User: The target is the bacterial transcriptional regulator MraZ: MEDNAFTGAYSYNLDEKGRLMLPARLRVALSDTRLVLTCAIESCLWVFPRAQWDRFSSQISARASLFHAPSRAVLRRLIAPAQEVELDRAWRLFIPPSLREYAALEKDCLILGLSHCLEIWDRARYRAYLAESEADFRAGTETLQDLCL

The starting antibody Fv, numbered sequentially along its heavy (H:) and light (L:) chains: VH: EVQLQESGPSLVKPSQTLSLTCSVTGDSIATAEYSWIRKFPGNKLEYMGYIDYDGETGYHPSLKSRISITRDTSKNQYYLQLNSVTTEDTATYYCASLRRGVWGAGTTVTVSS VL: DIVLTQSPATLSVTPGDSVSLSCRASQSVSFSLHWYQQKSHESPRLLIKYISTRASGIPSRFSGSGSGTDFTLSINSVETEDFGMYFCQQESEETDTFGGGTKLEIK

Structure prediction before any mutation:
């Protein structure tokens, strides 16, 4: 089973060169060491395997009009800052300075597996996000009331 | 498209230093890892070492005492130096970007007096 | 050092046969196990990366599998252009290593 179904939450420190270790459990879901990092909707980063990035970015580009201000805002946030990075031999992911700045990453970071991509958060900011997003969580679960387990 | 080409001497005397150049076109060497590999008579491949995007290097343990890999990003070239060669260093030497699957054509170096 | 042992050393087949080439590692290898083909007078050509992913332009008759210490390159219905040397290679934090190779030759 080699699909990119990422799960889990992992704590790692950002090193002095701006790199984060990729957890061993996530390595087995990879088919390539080249990943695409970009700004997420929240103040965190999205990380995509190349294939998932191509699908995601194609869908955004197909729906966005350069003549529509909200579409341009999405392109400037999600597409324009995207950078391809390669994992090094120690399985560390270099986070470009502009992306570190966007997510306000400090030493303690959190890597989340979200099925088709990863998120990278500053740990303290993720805790604040959870505290502030309880209503969004409850509203989101209402759309899932039909799930059969 | 990325292309790699080796250059350097085809004959080196024992105890001398083997020096090879890899010229890279189609991309910057500051964006990826590049390696040196050699093939001995008898078709055995040996990974010699790498230089990564920030200039850090790693070498095969059997070569650590006499190998050096360096680069010049302004020329988009990286280099192999192998000190104190013997006839056992006779091989075809390749530069490569292994993660991209791109190899140079190779250069055969004979070590003999 | 991780030693990669390839077997058999030589495999003689008729075009149309299906074959499997073995690569065994001296210690567990995560997903950084790759396969190369080298024909006479050519540079090595990447066939399979990360155990099972075909490199760009590689025919579907080539496939890779395995985990831990045991890995296999399979070629379904060998074609005349497939004869040559096949190497496995592993990537680790300290160094890479290559297997000793399997020669695929016409029977």
């Amino acid at each position: 089973m080699e699909d990119n179904a990422f799960t889990g939450a992992y704590s790692y420190n950002l090193d002095e060169k701006g790199r984060l270790m990729l957890p061993a459990r996530l390595r087995v879901a990879l088919s390539d060491t080249r990943l695409v990092l970009t700004c997420a909707i929240e103040s965190c980063l999205w990380v995509f395997p190349r294939a998932q990035w191509d699908r995601f970015s194609s869908q955004i580009s197909a729906r966005a009009s350069l003549f529509h201000a909200p579409s341009r805002a999405v392109l400037r946030r999600l597409i324009a800052p995207a950078q391809e990075v390669e994992l090094d031999r120690a399985w560390r992911l270099f986070i470009p300075p502009s992306l570190r700045e966007y997510a306000a990453l400090e030493k303690d970071c959190l890597i989340l597996g979200l099925s088709h991509c990863l998120e990278i958060w500053d740990r303290a900011r993720y805790r604040a996000y959870l505290a502030e997003s309880e209503a969004d969580f409850r509203a989101g679960t209402e759309t899932l009331q039909d799930l059969c387990l | 498209e990325v292309q790699l080409q080796e250059s350097g001497p085809s004959l080196v005397k024992p105890s001398q230093t083997l020096s090879l150049t890899c010229s890279v076109t189609g991309d910057s060497i500051a964006t990826a890892e590049y390696s040196w590999i050699r093939k001995f008579p008898g078709n055995k491949l040996e990974y010699m070492g790498y230089i990564d995007y920030d200039g850090e290097t790693g070498y095969h343990p059997s070569l650590k005492s006499r190998i050096s890999i360096t680069r010049d990003t302004s020329k988009n070239q990286y280099y192999l130096q192998l000190n104190s060669v013997t006839t056992e260093d006779t091989a075809t030497y390749y530069c490569a970007s292994l993660r991209r699957g791109v190899w140079g054509a190779g250069t055969t170096v004979t070590v003999s007096s | 050092d991780i030693v990669l042992t390839q077997s058999p050393a030589t495999l003689s087949v008729t075009p149309g046969d299906s074959v499997s080439l073995s690569c065994r590692a001296s210690q567990s290898v995560s997903f950084s196990l790759h396969w190369y083909q080298q024909k006479s007078h050519e540079s090595p050509r990447l066939l399979i990366k990360y155990i099972s992913t075909r490199a760009s332009g590689i025919p579907s008759r080539f496939s890779g599998s395995g985990s831990g210490t045991d890995f296999t390159l399979s070629i379904n219905s060998v074609e005349t252009e497939d004869f040559g040397m096949y190497f496995c290679q592993q990537e680790s934090e300290e160094t890479d290593t290559f297997g000793g190779g399997t020669k695929l030759e016409i029977k």

Reply: Every structure and binding outcome here is a computer prediction, not a measurement.

User: I'm worried L:K49G, L:Y50T and L:S92K might wreck binding. Should I be?

Reply: Yes, binding is predicted to worsen. Framework L:Lys49 forms a salt bridge with target Asp32, while L:Tyr50 in CDR-L2 lies against target Ser31, Asp32 and Thr33, hydrogen-bonding to the last. The backbone of L:Ser92 bonds to target Arg89, which lysine might repel. The candidate has no reliable pose, so its new contacts are unknown.

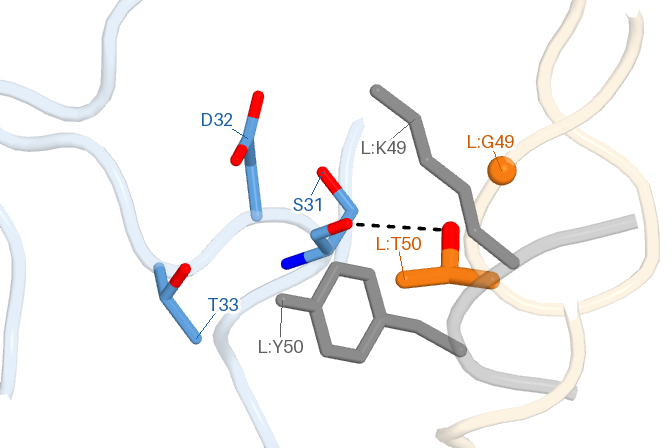
L:Y50T and L:K49G beside target Ser31, Asp32 and Thr33, with old side chains gray, new ones orange and target residues blue. The close-ups each come from a single predicted structure, whose polar contacts are dashed; the text follows the consensus of the predictions, so the two can differ.

User: Would L:Y50T with L:T53P hurt how this binder sticks?

Reply: Yes, it's predicted to hurt. Threonine probably cannot match the reach of L:Tyr50, and proline may distort CDR-L2 where L:Thr53 grazes target Ser31. With the pose again uncertain, either could be responsible.

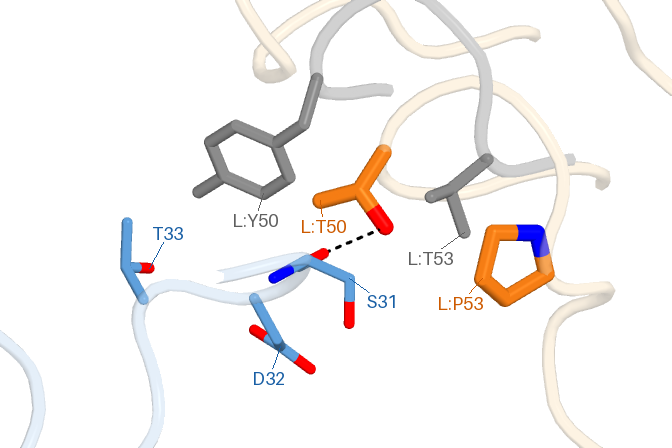
L:Y50T and L:T53P near target Ser31, Asp32 and Thr33.

User: Compared with the baseline, does H:D54S plus L:D96A improve binding?

Reply: No, predicted binding declines. H:Asp54 in CDR-H2 pairs with target Lys17, and L:Asp96 in CDR-L3 with target Arg89. No dependable pose emerges, but neutral replacements cannot keep these salt bridges, a plausible cause.

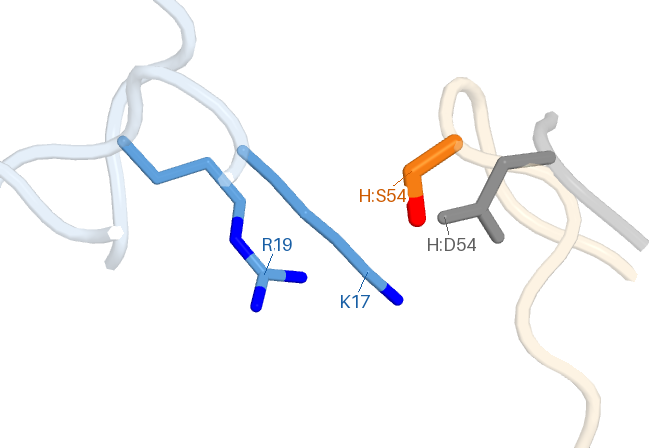
H:D54S near target Lys17 and Arg19.

User: Does the H:Y50W, H:R99H candidate lose or gain affinity?

Reply: It loses predicted affinity. H:Tyr50 in CDR-H2 rests against target Arg89. H:Arg99 in CDR-H3 forms a salt bridge with target Glu86 and bonds to the backbone of target Leu87. Histidine is shorter and mostly neutral, and tryptophan may crowd the site, though the pose is too uncertain to tell.

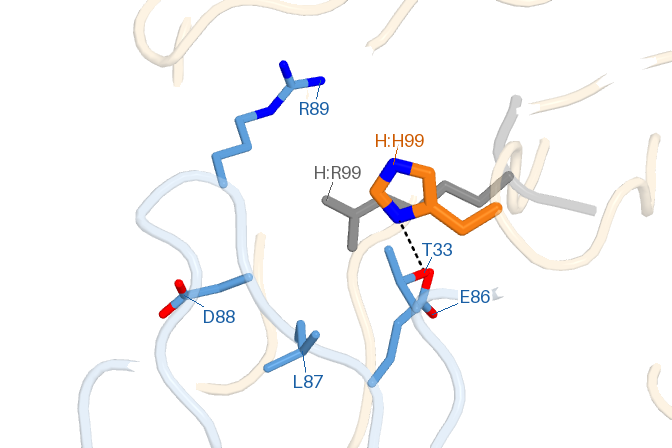
H:R99H beside target Thr33, Glu86, Leu87, Asp88 and Arg89.

User: Is H:T31I with L:S92N a downgrade?

Reply: No, a predicted upgrade, and the new baseline. In CDR-H1, H:Thr31 has no lasting contact, whereas isoleucine brushes target Arg34, Glu84 and Glu86. L:Asn92 keeps the backbone bond to target Arg89. H:Asp27 gains a salt bridge to target Arg34 and H:Ala32 meets target Glu86, while the light chain loses contacts with target Ser31 and Asp32. Closer CDR-H1 contact may explain the gain, but neither mutation is tested alone.

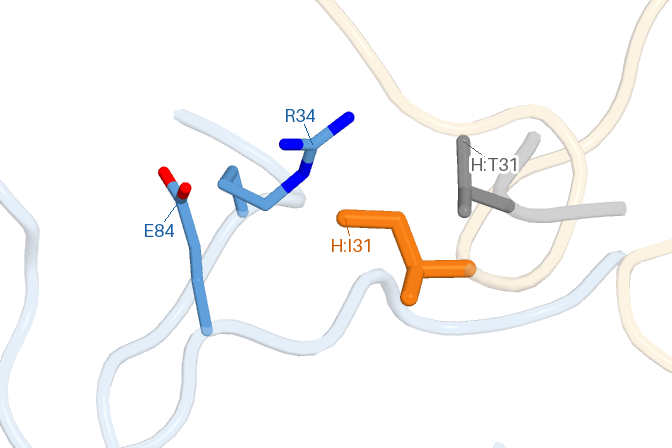
H:T31I near target Arg34 and Glu84.

User: Pick the word for binding with H:R100Q: stronger or weaker?

Reply: Stronger, in the prediction, so it joins the baseline. H:Arg100 in CDR-H3 presses against target Arg34, positive against positive. Neutral glutamine only skims that residue, presumably relieving the repulsion. H:Glu33 also gains a backbone hydrogen bond to target Glu86, although H:Tyr53 loses its bond to target Asp88.

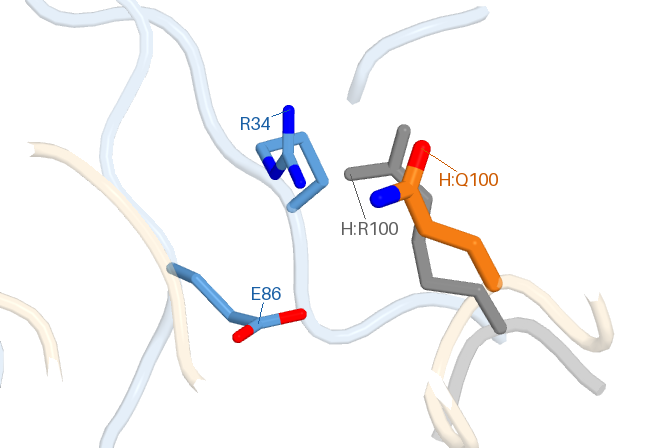
H:R100Q beside target Arg34 and Glu86.

User: Should I worry that H:Y53E and L:E91L might wreck binding?

Reply: Yes, binding is predicted to worsen sharply. H:Tyr53 in CDR-H2 lies against target Phe94, and L:Glu91 in CDR-L3 just reaches target Arg89. No trustworthy pose results, but glutamate seems a poor partner for an aromatic ring, as does leucine for a charged group.

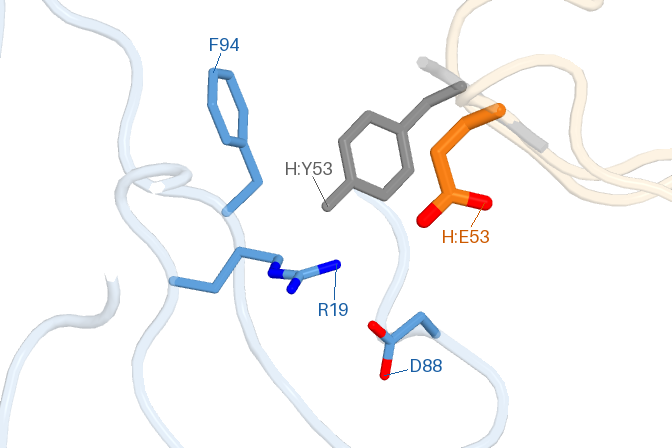
H:Y53E near target Arg19, Asp88 and Phe94.

User: Would H:D27Y with H:I31L hurt?

Reply: Yes, it's predicted to hurt badly. H:Asp27 pairs with target Arg34, despite sitting near the like-charged target Glu84, against which H:Ile31 packs. Tyrosine gives up the salt bridge and leucine changes the packing shape. Either may matter, and the candidate cannot be placed with confidence.

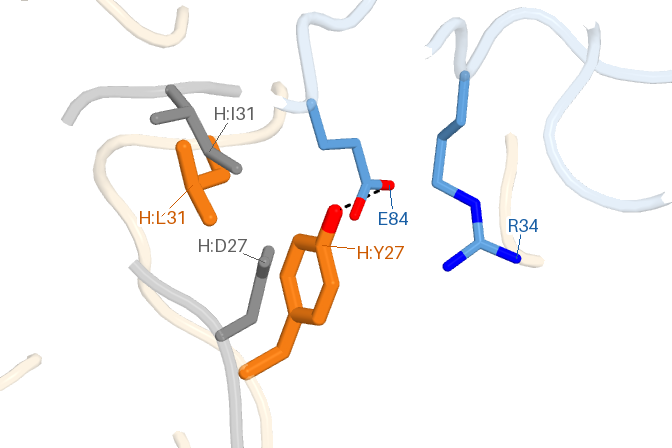
H:I31L and H:D27Y beside target Arg34 and Glu84.

User: Does H:R99K with L:S32V improve on the baseline?

Reply: Yes, predicted binding improves, and both carry forward. H:Lys99 stays against target Glu86 but drops arginine's contact with target Thr33 and its bonds to the backbone of target Leu87 and Asp88. In CDR-L1, L:Val32 grazes target Trp91 just as serine does. Valine may suit that ring better, but the contacts don't explain the gain.

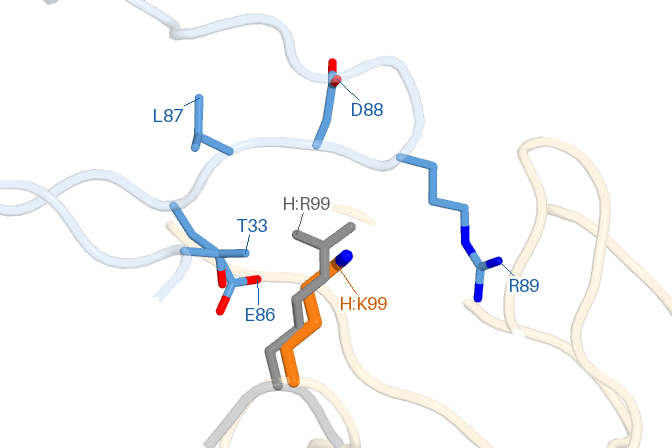
H:R99K beside target Thr33, Glu86, Leu87, Asp88 and Arg89.

User: Does H:Y53N plus L:V32D lose or gain affinity?

Reply: It loses affinity, as modelled. H:Asn53 gives up the tyrosine's packing on target Phe94. L:Asp32 turns a faint touch on target Trp91 into a hydrogen bond, and L:Glu91 gains a salt bridge with target Arg89. These additions apparently fail to offset the lost ring or the cost of drawing aspartate away from water.

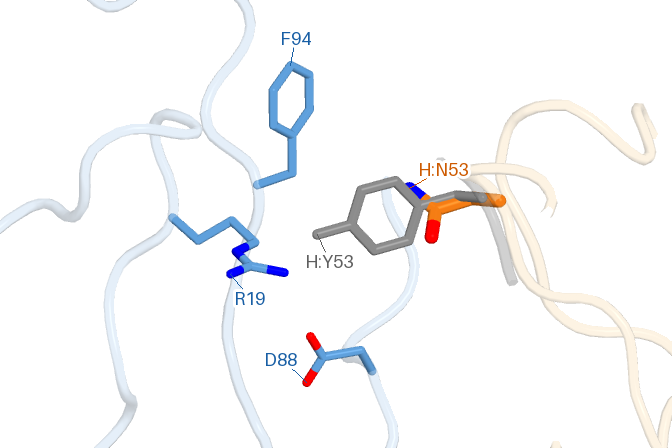
H:Y53N near target Arg19, Asp88 and Phe94.

User: Should H:Y50T with L:E91S count as a downgrade?

Reply: Yes, a large predicted downgrade. H:Tyr50 and L:Glu91 both pack against target Arg89, and neither smaller replacement keeps a steady contact. The light chain also lets go of target Arg27, Ser31 and Ala90. Despite some new heavy-chain contacts, leaving target Arg89 less enclosed probably costs more.

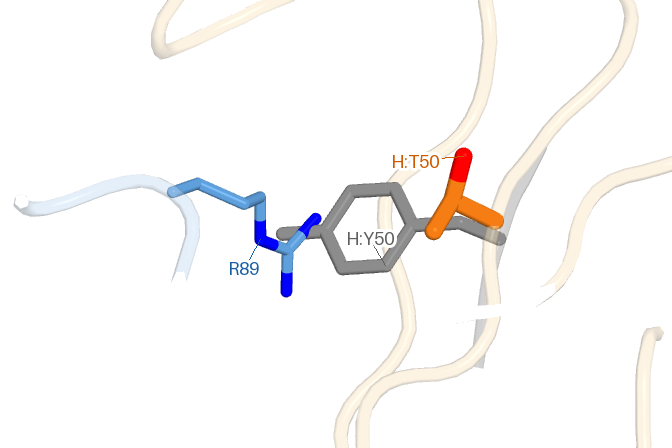
H:Y50T beside target Arg89.

User: Stronger or weaker with H:Y50G, L:F31G and L:E93R?

Reply: Much weaker, by prediction. The glycines erase the packing of H:Tyr50 on target Arg89, and of L:Phe31 in CDR-L1 on target Arg27 and Trp91. L:Glu93 rests on target Ala90, whereas its replacement puts a positive charge near target Arg92. Lost rings and repulsion could both contribute.

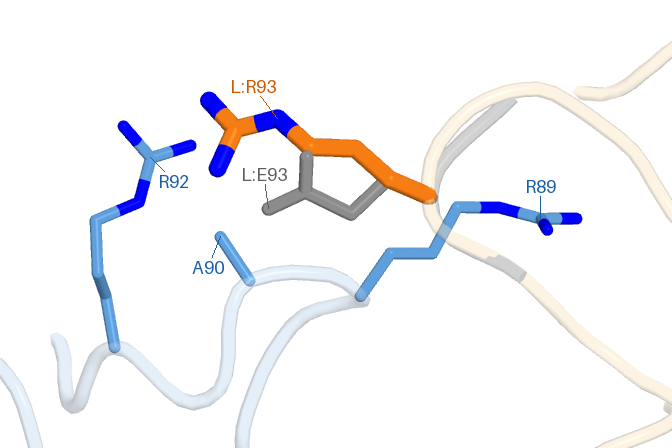
L:E93R near target Arg89, Ala90 and Arg92.

User: I'm worried about H:E33R, H:Y53H and L:D96G together. Should I be?

Reply: Yes, binding is expected to fall steeply. H:Glu33 and L:Asp96 both form salt bridges with target Arg89, so this reverses one charge and deletes the other. Histidine also offers target Phe94 a smaller, more polar ring than H:Tyr53. Without a credible pose, these explanations remain inferences.

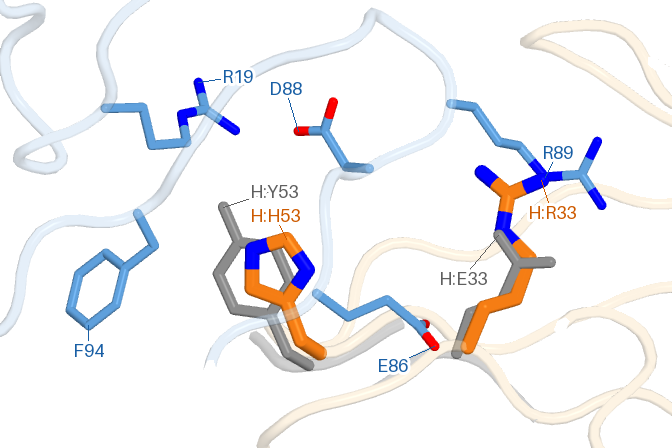
H:Y53H and H:E33R, laid onto the baseline's pose, near target Arg19, Glu86, Asp88, Arg89 and Phe94.

User: Would H:A32G, L:T53N and L:E91S hurt binding?

Reply: No, they're predicted to help, and all enter the baseline. L:Ser91 replaces glutamate's packing on target Arg89 with a hydrogen bond. H:Gly32 trades alanine's packing on target Glu86 for light touches there and on target Arg34, perhaps letting its neighbor settle, as H:Ile31 now packs on that arginine. H:Lys99 bonds to the backbone of target Leu87, and L:53 makes no steady contact before or after. Credit can't be divided, but L:E91S is evidently tolerable here, with H:Tyr50 intact.

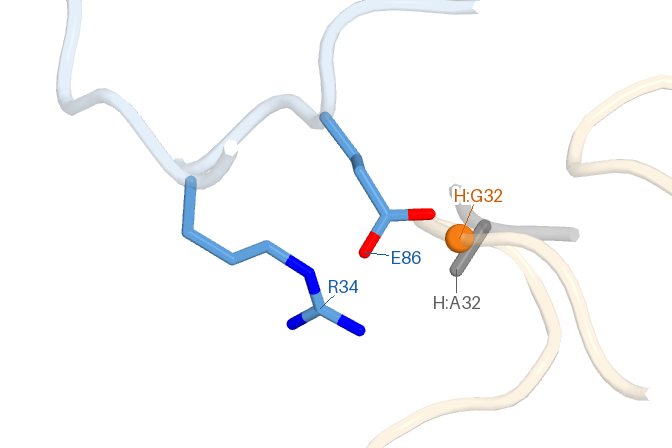
H:A32G near target Arg34 and Glu86.

User: Does H:I31L alone improve on the baseline?

Reply: No, predicted binding declines greatly. H:Ile31 packs against target Arg34 and Glu84, while leucine only brushes them and target Glu86. New contacts between H:Tyr53 and target Asp88 don't compensate. The two side chains are isomers, so isoleucine's branching nearer the backbone probably fits this strand surface better.

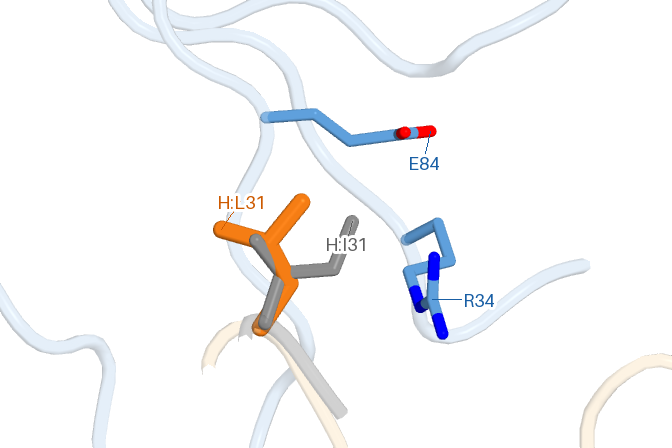
H:I31L beside target Arg34 and Glu84.

User: Which design is best overall?

Reply: The one carrying H:T31I, H:A32G, H:R99K, H:R100Q, L:S32V, L:T53N, L:E91S and L:S92N. It is predicted to bind far better than the start, with moderate confidence in its interface.

Its sequence is: VH: EVQLQESGPSLVKPSQTLSLTCSVTGDSIAIGEYSWIRKFPGNKLEYMGYIDYDGETGYHPSLKSRISITRDTSKNQYYLQLNSVTTEDTATYYCASLKQGVWGAGTTVTVSS VL: DIVLTQSPATLSVTPGDSVSLSCRASQSVSFVLHWYQQKSHESPRLLIKYISNRASGIPSRFSGSGSGTDFTLSINSVETEDFGMYFCQQSNEETDTFGGGTKLEIK

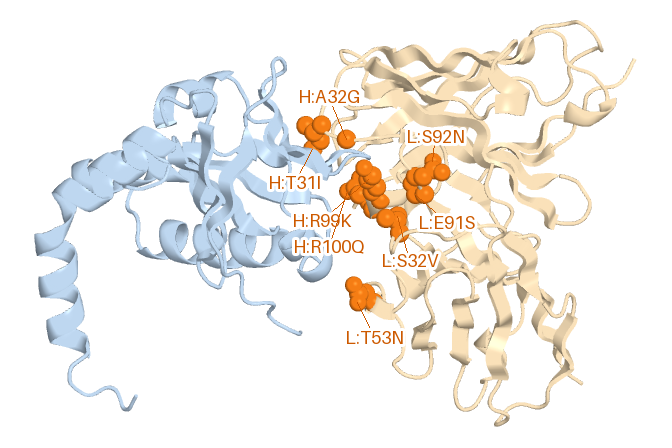
The whole final complex, with MraZ pale blue, the binder pale orange and side chains that differ from the start as orange spheres.

User: So what does MraZ want from a binder?

Reply: The predictions favor surrounding target Arg89, which sits in a loop, with acids at H:33 and L:96, the ring of H:Tyr50, and hydrogen bonds from H:Tyr47, L:Ser91 and the L:Asn92 backbone. Around target Arg34, Glu84 and Glu86, they favor aspartate at H:27, isoleucine at H:31, lysine at H:99 and neutral glutamine at H:100. Aromatic side chains complete the modelled interface, with H:Tyr53 on target Phe94, and L:Phe31 and L:Tyr50 on target Trp91.

They disfavor replacing those rings, removing the acids, placing positive charges beside the target's arginines, and leucine at H:31. The preferences at H:31 and H:100 are the clearest, since the others rest on contacts and combined mutations.